# Substitutions in an antibody Fv designed against molybdopterin converting factor subunit 1

The target was bacterial molybdopterin converting factor subunit 1, a small sulfur carrier in molybdenum cofactor synthesis. Its site comprised strands bearing both charged and hydrophobic residues, loops rich in acidic residues, and an arginine on a helix.

Target sequence: MKTVTIRYFAVLRERRGLAVEQKTTSCETVRELVDTLIAEHRLGLPSALIRVAIDHEFVDPADPLQEGSELVLIPPVAGG

Starting design: VH: EVTLKESGPALVKPTQTLTLTCTFSGFSLSTSRVNAGWIRQPPGKALEWLANIGWKGNKNYNPSLKNRLTISKDTSKNQVVLTMTNMDPVDTATYYCARGLSSRNTVWGQGTMVTVSS VL: DIQMTQSPSSLSASVGDRVTITCLASEDIDDFLAWYQQKPGKAPKLLIYAAFFLQSGVPSRFSGSGSGTDYTLTISSLQPEDFATYYCQQYNFLPLTFGGGTKVEIK

Here is the predicted structure of the unmutated complex.
Amino acid sequence: MKTVTIRYFAVLRERRGLAVEQKTTSCETVRELVDTLIAEHRLGLPSALIRVAIDHEFVDPADPLQEGSELVLIPPVAGG
Amino acid sequence: EVTLKESGPALVKPTQTLTLTCTFSGFSLSTSRVNAGWIRQPPGKALEWLANIGWKGNKNYNPSLKNRLTISKDTSKNQVVLTMTNMDPVDTATYYCARGLSSRNTVWGQGTMVTVSS
Amino acid sequence: DIQMTQSPSSLSASVGDRVTITCLASEDIDDFLAWYQQKPGKAPKLLIYAAFFLQSGVPSRFSGSGSGTDYTLTISSLQPEDFATYYCQQYNFLPLTFGGGTKVEIK
């Protein structure tokens, strides 16, 4: 189990109803986490359209999810 | 347990180049996705961020010191190295390395005091 | 660069007091804010990250609040081991910047 911090922006923040949260998860990859969040919170976007950044660097969906990561979920840029 | 240890000279003369090495134990720089970096603190004064290096090799420097700083990573030795040129007495400080600064997985080294004087 | 203005620069308080430290950022930092505790001769210790979340092992008497440019660290009931200097730090923009510190002393 890993505990991560998740930050939602723009339409993702609006649909989630909050800007930042902690989550304890068994997900192994960034993609697994994003897919889980979309399903649990009905975010309404496919994971392919959501970019993820950690520590000011974009990450790949297949990258391992690490304990204590602070993931910034960035939806398509067309408006905020 | 993850630990970081700073090493380098305790005394440097003005104009010399300082080289500091941060050695990681219990944690692999080659397989982890965290930034590592350097922060300094002059005696009795506030903390100042110097530089970091990302897990993909991306480097960032404090622009007030950019021309003087070089950061690098040697994953085979599990080390991060900071070089600071043209040292001056105002650069006297405790120098810390840190992994994952600002995140819940933050780890700091114990710090190493560097004095710059004739 | 984002300037972090921390106040007060020092304070004296008694064990059991509620202590409040404020941090003002020169621009909106969107809750990318950390609080550190530093005791003499030691490296800083992370207390709070993302403005609100306690680091593992940090007592629940510590809390973070605020938004935008204005952030607050609160110690609900000061304990003897809380004598230290406290720093805020923003991590929304590079370069990363720290507040000037708040030294907390016992009366």
């Amino acid at each position: 189990m890993k505990t991560v911090t998740i930050r939602y922006f723009a339409v993702l923040r609006e649909r989630r109803g909050l800007a930042v949260e902690q989550k304890t998860t068994s997900c192994e990859t960034v993609r697994e986490l994003v897919d889980t969040l979309i399903a649990e919170h009905r975010l309404g976007l496919p994971s392919a359209l959501i970019r993820v950044a950690i520590d000011h660097e974009f990450v790949d969906p297949a990258d391992p999810l690490q304990e204590g990561s602070e993931l910034v979920l960035i939806p398509p840029v067309a408006g905020g | 347990e993850v630990t970081l240890k700073e090493s380098g000279p305790a005394l440097v003369k003005p104009t010399q180049t300082l080289t500091l090495t941060c050695t990681f134990s219990g944690f692999s720089l080659s397989t982890s996705r965290v930034n590592a970096g350097w922060i300094r603190q002059p005696p009795g004064k506030a903390l100042e961020w110097l530089a970091n290096i990302g897990w993909k090799g991306n480097k960032n420097y404090n622009p007030s010191l950019k021309n003087r700083l070089t950061i690098s990573k040697d994953t085979s030795k599990n080390q991060v190295v900071l070089t600071m040129t043209n040292m001056d007495p105002v650069d006297t400080a405790t120098y810390y390395c840190a992994r994952g600064l600002s995140s819940r997985n933050t780890v700091w080294g114990q710090g190493t005091m560097v004095t710059v004087s004739s | 660069d984002i300037q972090m203005t921390q106040s007060p620069s020092s304070l004296s308080a008694s064990v059991g007091d509620r202590v409040t430290i404020t941090c003002l950022a020169s621009e909106d930092i969107d809750d990318f804010l950390a609080w550190y505790q530093q005791k003499p001769g030691k490296a800083p210790k992370l207390l709070i990250y993302a403005a609100f979340f306690l680091q593992s092992g940090v007592p629940s008497r510590f809390s973070g609040s605020g938004s935008g440019t204005d952030y607050t660290l609160t110690i609900s009931s000061l304990q003897p081991e809380d004598f230290a200097t406290y720093y805020c730090q923003q991590y929304n923009f590079l370069p990363l910047t720290f507040g000037g510190g708040t030294k907390v002393e016992i009366k």

Binder residues are labelled HC (heavy chain) or LC (light chain), and numbering is sequential along each chain rather than by an antibody scheme. All structures and binding outcomes were computed, not measured.

Round 1. Changing HC glycine 54 to leucine, in CDR-H2, greatly reduced predicted binding. The glycine had only grazed target Glu57, yet the variant could not be placed reliably on the target. The loop may need the small size or backbone freedom of glycine.

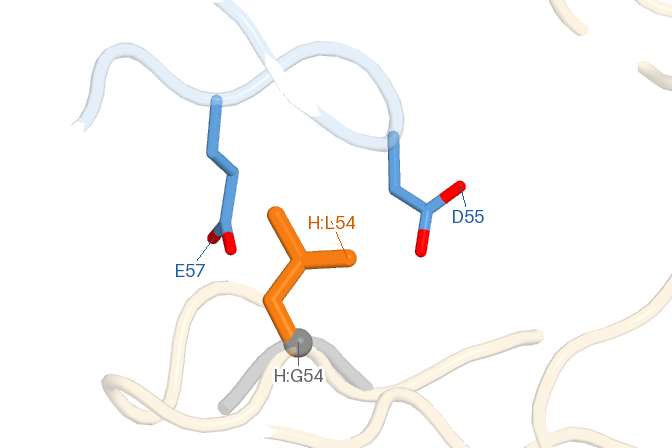
HC glycine 54 (old residue, gray) to leucine (new residue, orange), overlaid on the earlier pose with target Asp55 and Glu57 (blue). Only one of the repeated predictions is pictured each time, with dashes for its possible hydrogen bonds; only those that persist from model to model count as bonds in the text.

Round 2. LC tyrosine 49 to leucine, a framework substitution, gave a large predicted loss against the starting design. The tyrosine had hydrogen-bonded to target Gln22 on a strand, which a leucine side chain cannot do. No dependable model of the complex emerged.

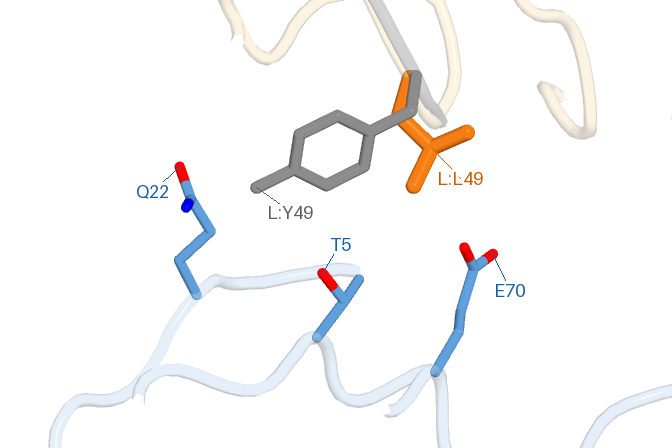
LC tyrosine 49 to leucine, overlaid on the earlier pose with target Thr5, Gln22 and Glu70.

Round 3. LC tyrosine 91 to phenylalanine, in CDR-L3, ranked far worse than the start. The tyrosine had hydrogen-bonded to target Arg7 and Glu70, rested against Glu70, and bonded through its backbone to target His56. Removing only the hydroxyl left the binding mode uncertain, suggesting that its bonds to the charged residues were important.

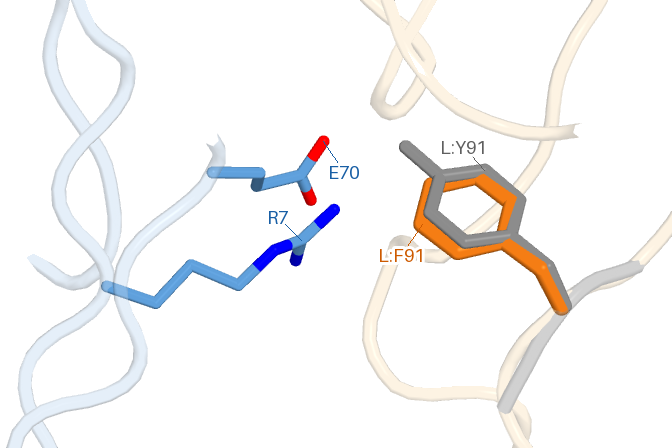
LC tyrosine 91 to phenylalanine, overlaid on the earlier pose with target Arg7 and Glu70.

Round 4. The predicted effect of LC tyrosine 91 to tryptophan was strongly negative. No reliable placement was found, probably because the larger ring could not reproduce the hydroxyl's bonds to target Arg7 and Glu70.

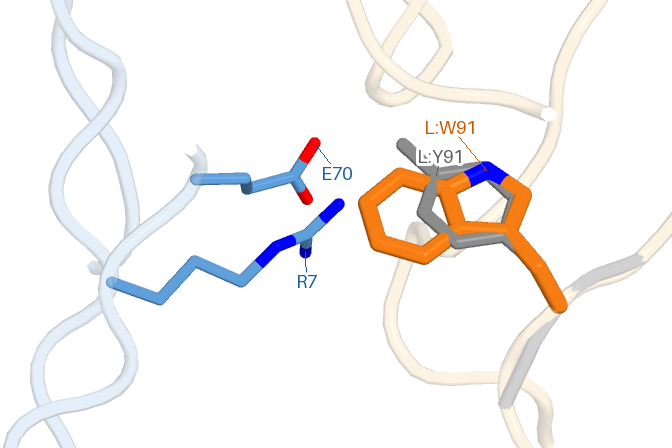
LC tyrosine 91 to tryptophan, overlaid on the earlier pose with target Arg7 and Glu70.

Round 5. HC asparagine 35 to serine (CDR-H1), together with HC tryptophan 55 to serine (CDR-H2), left predicted binding essentially unchanged. HC Ser35 stayed against target Asp55, hydrogen-bonding to its side chain instead of its backbone. HC Ser55 only brushed target Glu57, whereas the tryptophan had bonded to it and lain against target Asp63. Elsewhere, HC Arg33 lost its bond to the target Pro64 backbone, HC Lys56 gained a salt bridge to target Asp63, and HC Asn105 settled against target Gly68. These changes apparently balanced, and the starting design remained the current lead.

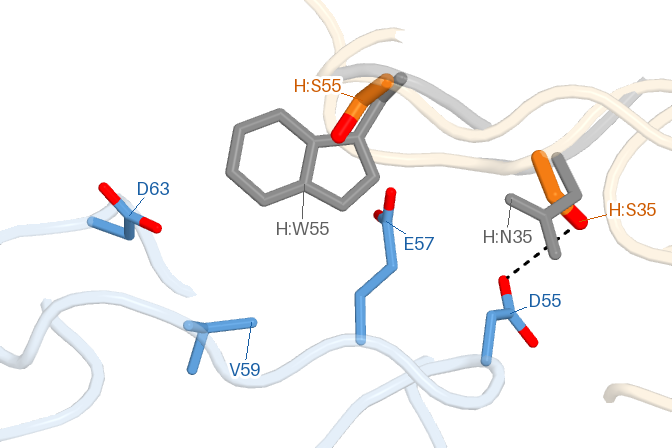
HC asparagine 35 and tryptophan 55, each to serine, with target Asp55, Glu57, Val59 and Asp63.

Round 6. Combining LC aspartate 31 to alanine (CDR-L1) with LC leucine 94 to phenylalanine (CDR-L3) improved predicted binding. The alanine preserved the hydrogen bond from its backbone to target Arg7. The phenylalanine lay against target His56, a plausible partner for an aromatic ring, whereas the leucine had made no consistent contact. HC Asn105 also gained contact with target Gly68. Neither substitution was tested alone, and both were carried forward.

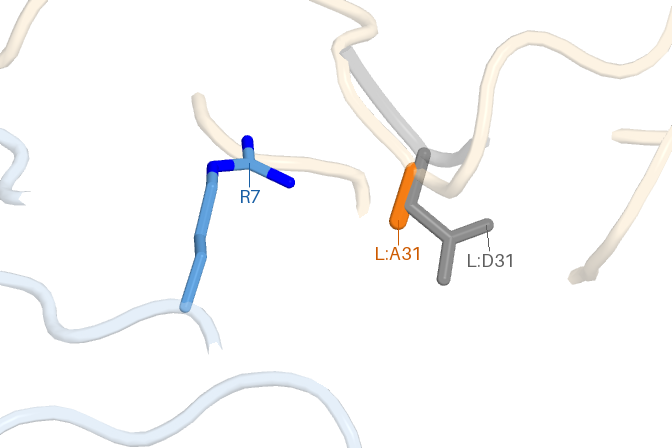
LC aspartate 31 to alanine, with target Arg7.

Round 7. HC valine 34 to leucine (CDR-H1) with LC phenylalanine 32 to aspartate (CDR-L1) ranked far worse than the new lead. The valine had not consistently touched the target, but the phenylalanine had covered target Arg7, Phe9 and Val72. The complex could not be modelled with confidence. Placing a short, charged side chain on this largely hydrophobic patch was a likely cause, although the substitutions were not separated.

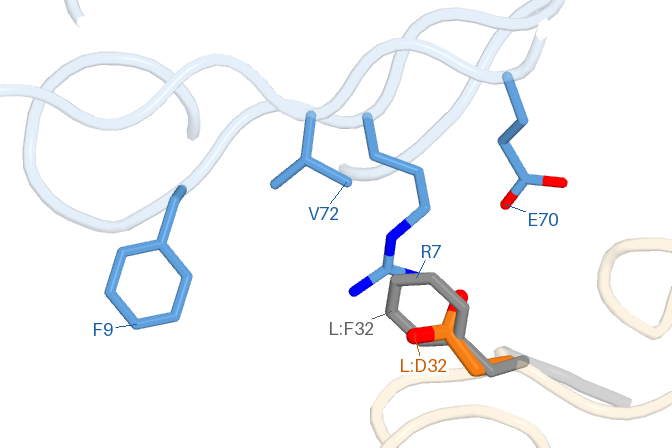
LC phenylalanine 32 to aspartate, with target Arg7, Phe9, Glu70 and Val72.

Round 8. Pairing HC tryptophan 55 to serine with HC arginine 104 to glutamate (CDR-H3) produced a large predicted loss. In the current lead, the tryptophan touched target Val59, while the arginine lay along target Thr3 and Gly68 and formed a salt bridge with target Glu67. The variant had no well-defined placement. Because the serine had been tolerated in round 5, repulsion from target Glu67 seemed the likelier cause, but this was not isolated.

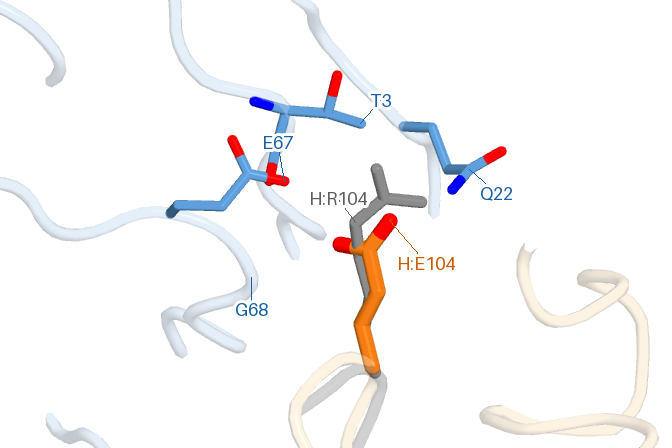
HC arginine 104 to glutamate, overlaid on the earlier pose with target Thr3, Gln22, Glu67 and Gly68.

Round 9. LC asparagine 92 to tyrosine, in CDR-L3, gave a large predicted gain and entered the current lead. Both residues hydrogen-bonded through their backbone to target His56, so the contacts did not explain the gain.

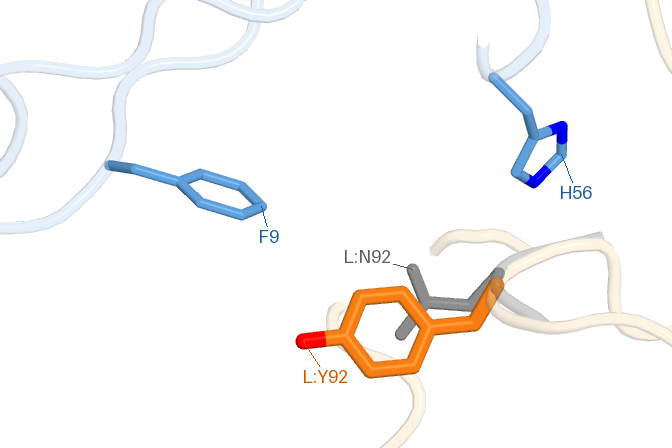
LC asparagine 92 to tyrosine, with target Phe9 and His56.

Round 10. HC glycine 54 to leucine, repeated on this lead, sharply reduced predicted binding. Slight contact with target Glu57 gave way to slight contact with target Asp63, the binder shifted, and LC Phe53 left target Thr5. As in round 1, the loop appeared unable to accommodate leucine.

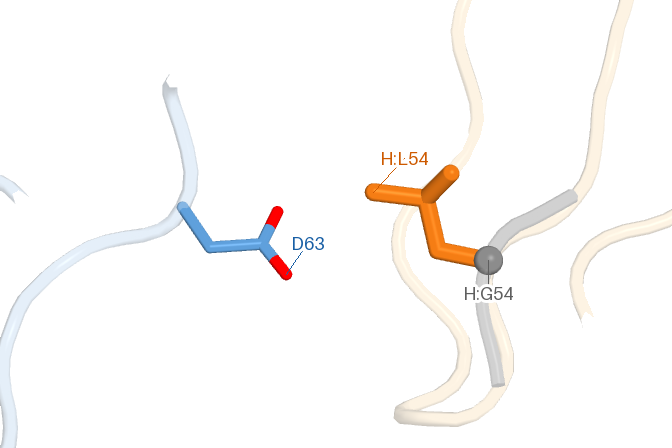
HC glycine 54 to leucine, with target Asp63 and the earlier binder overlaid on the new pose.

Round 11. With LC tyrosine 91 changed to leucine, the design was expected to be a much weaker binder. Leucine offered no polar group for target Arg7 and Glu70, which may explain why no convincing complex was obtained.

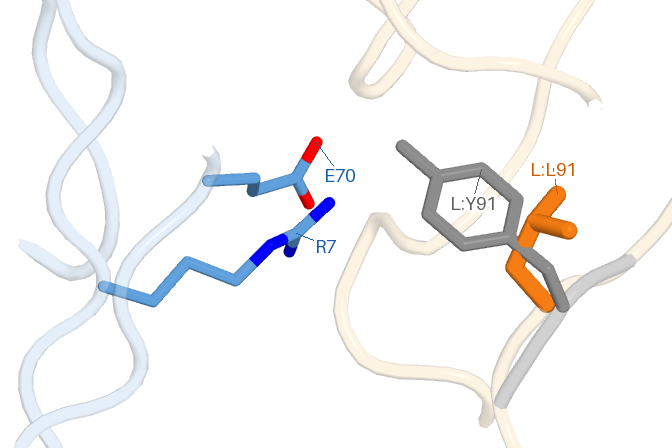
LC tyrosine 91 to leucine, overlaid on the earlier pose with target Arg7 and Glu70.

Round 12. LC tyrosine 91 to arginine ranked far worse than the current lead. Its contacts could not be assigned reliably. Arginine could in principle pair with target Glu70, but it may have been repelled by target Arg7, whereas the neutral hydroxyl suited both.

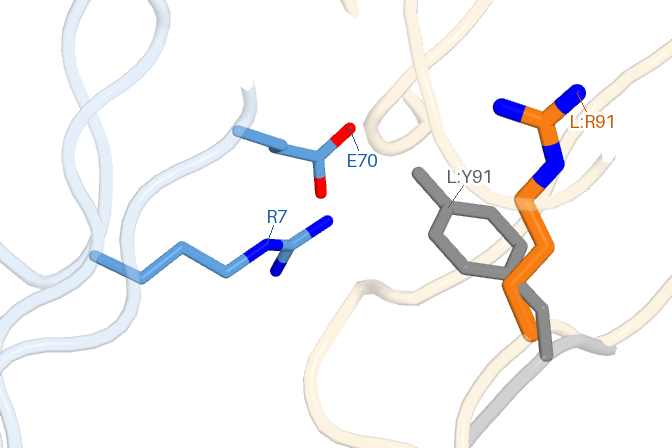
LC tyrosine 91 to arginine, with target Arg7 and Glu70.

Round 13. The predicted effect of LC tyrosine 92 to leucine was positive, and the variant became the current lead. The bond from its backbone to target His56 persisted. Elsewhere, HC Asn35 gained contact with target Asp55, and HC Arg104 gained a hydrogen bond to the target Thr3 backbone. An aromatic ring was evidently unnecessary here, and leucine may have helped indirectly by adjusting how the binder sat.

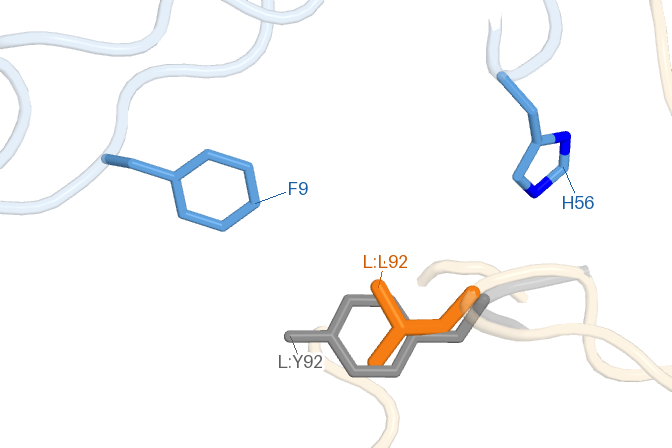
LC tyrosine 92 to leucine, with target Phe9 and His56.

Round 14. HC asparagine 58 to histidine, in CDR-H2, left predicted binding about the same and was not kept. The asparagine had lain against target Glu57 and hydrogen-bonded to it, while histidine scarcely reached it. HC Asn35 lost contact with target Asp55, and the HC Lys56 backbone lost its bond to target Glu57. These contacts therefore seemed to contribute little.

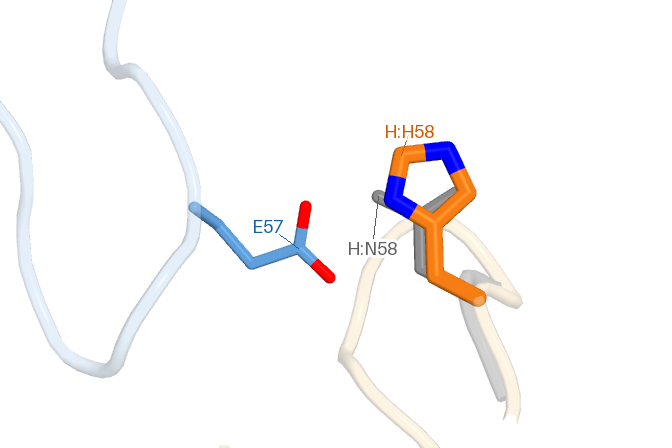
HC asparagine 58 to histidine, with target Glu57.

Round 15. Changing LC aspartate 30 to proline, in CDR-L1, reduced predicted binding. Proline kept the bond from its backbone to target Arg7 but lost the salt bridge to target Arg13 on the helix. The same HC Asn35 and Lys56 contacts disappeared as in round 14, where they had cost little, so the missing charge or proline's rigidity was more probably responsible.

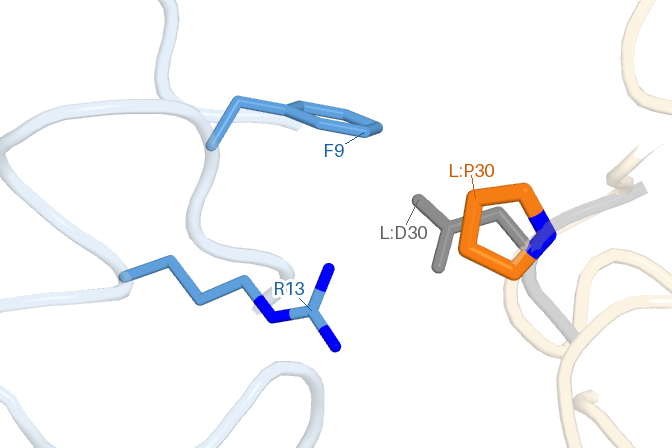
LC aspartate 30 to proline, with target Phe9 and Arg13.

Round 16. LC phenylalanine 32 to isoleucine resulted in a large predicted loss. Isoleucine still touched target Arg7 but no longer reached target Phe9 or Val72, and LC Tyr91 lost its hydrogen bond to target Arg7. Hydrophobicity alone thus appeared insufficient. The broad ring probably both spanned the patch and held the arginine in position.

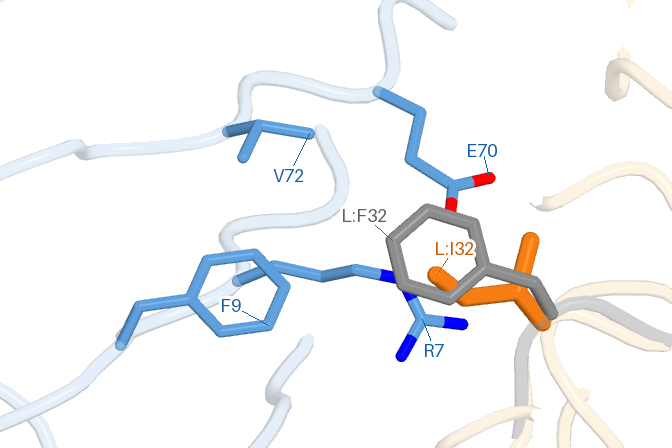
LC phenylalanine 32 to isoleucine, with target Arg7, Phe9, Glu70 and Val72.

Round 17. HC asparagine 105 to histidine, in CDR-H3, ranked worse than the current lead. Histidine retained the hydrogen bond to the target Glu67 backbone and added contact with target Gly68, while the HC Lys56 backbone lost its bond to target Glu57. That loss had been tolerated in round 14, so the contacts gave no clear explanation.

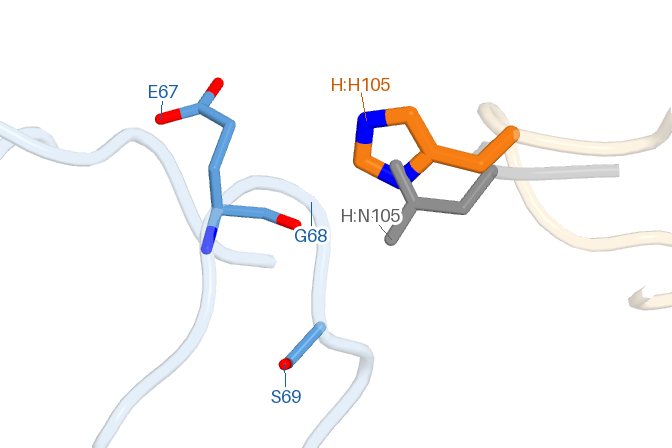
HC asparagine 105 to histidine, with target Glu67, Gly68 and Ser69.

The best design overall came from round 13 and carried LC aspartate 31 to alanine, LC asparagine 92 to leucine and LC leucine 94 to phenylalanine. It ranked far better than the start, and its interface was predicted with confidence.

Final design: VH: EVTLKESGPALVKPTQTLTLTCTFSGFSLSTSRVNAGWIRQPPGKALEWLANIGWKGNKNYNPSLKNRLTISKDTSKNQVVLTMTNMDPVDTATYYCARGLSSRNTVWGQGTMVTVSS VL: DIQMTQSPSSLSASVGDRVTITCLASEDIDAFLAWYQQKPGKAPKLLIYAAFFLQSGVPSRFSGSGSGTDYTLTISSLQPEDFATYYCQQYLFFPLTFGGGTKVEIK

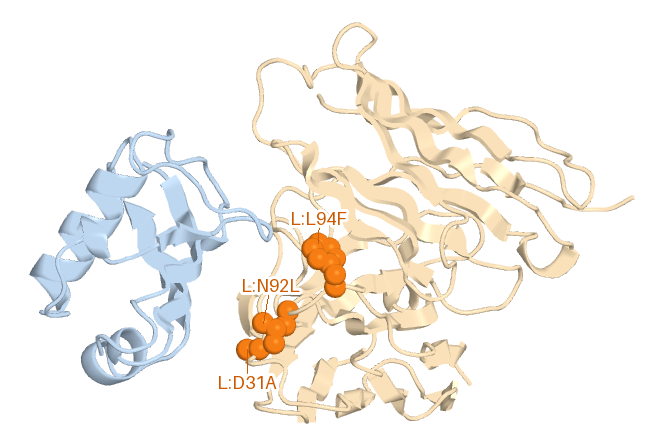
The final complex, with the target in pale blue, the binder in pale orange and side chains that differ from the start as orange spheres.

The predictions favored a binder anchored on the target's strands. LC Tyr91 supplied a hydroxyl for target Arg7 and Glu70, LC Phe32 an aromatic ring across target Arg7, Phe9 and Val72, and LC Tyr49 a hydrogen bond to target Gln22. Complementary charges also appeared useful, with LC Asp30 facing target Arg13 and, less certainly, HC Arg104 facing target Glu67. Near target His56, LC position 92 ranked best as leucine, then tyrosine, then asparagine, while LC Phe94 and LC Ala31 were supported only as a pair. HC positions 35, 55 and 58 seemed more tolerant. The predictions argued against replacing LC Tyr91, removing the ring at LC position 32 or 49, adding bulk at HC Gly54, and introducing proline at LC position 30, histidine at HC position 105 or, probably, an acidic residue at HC position 104.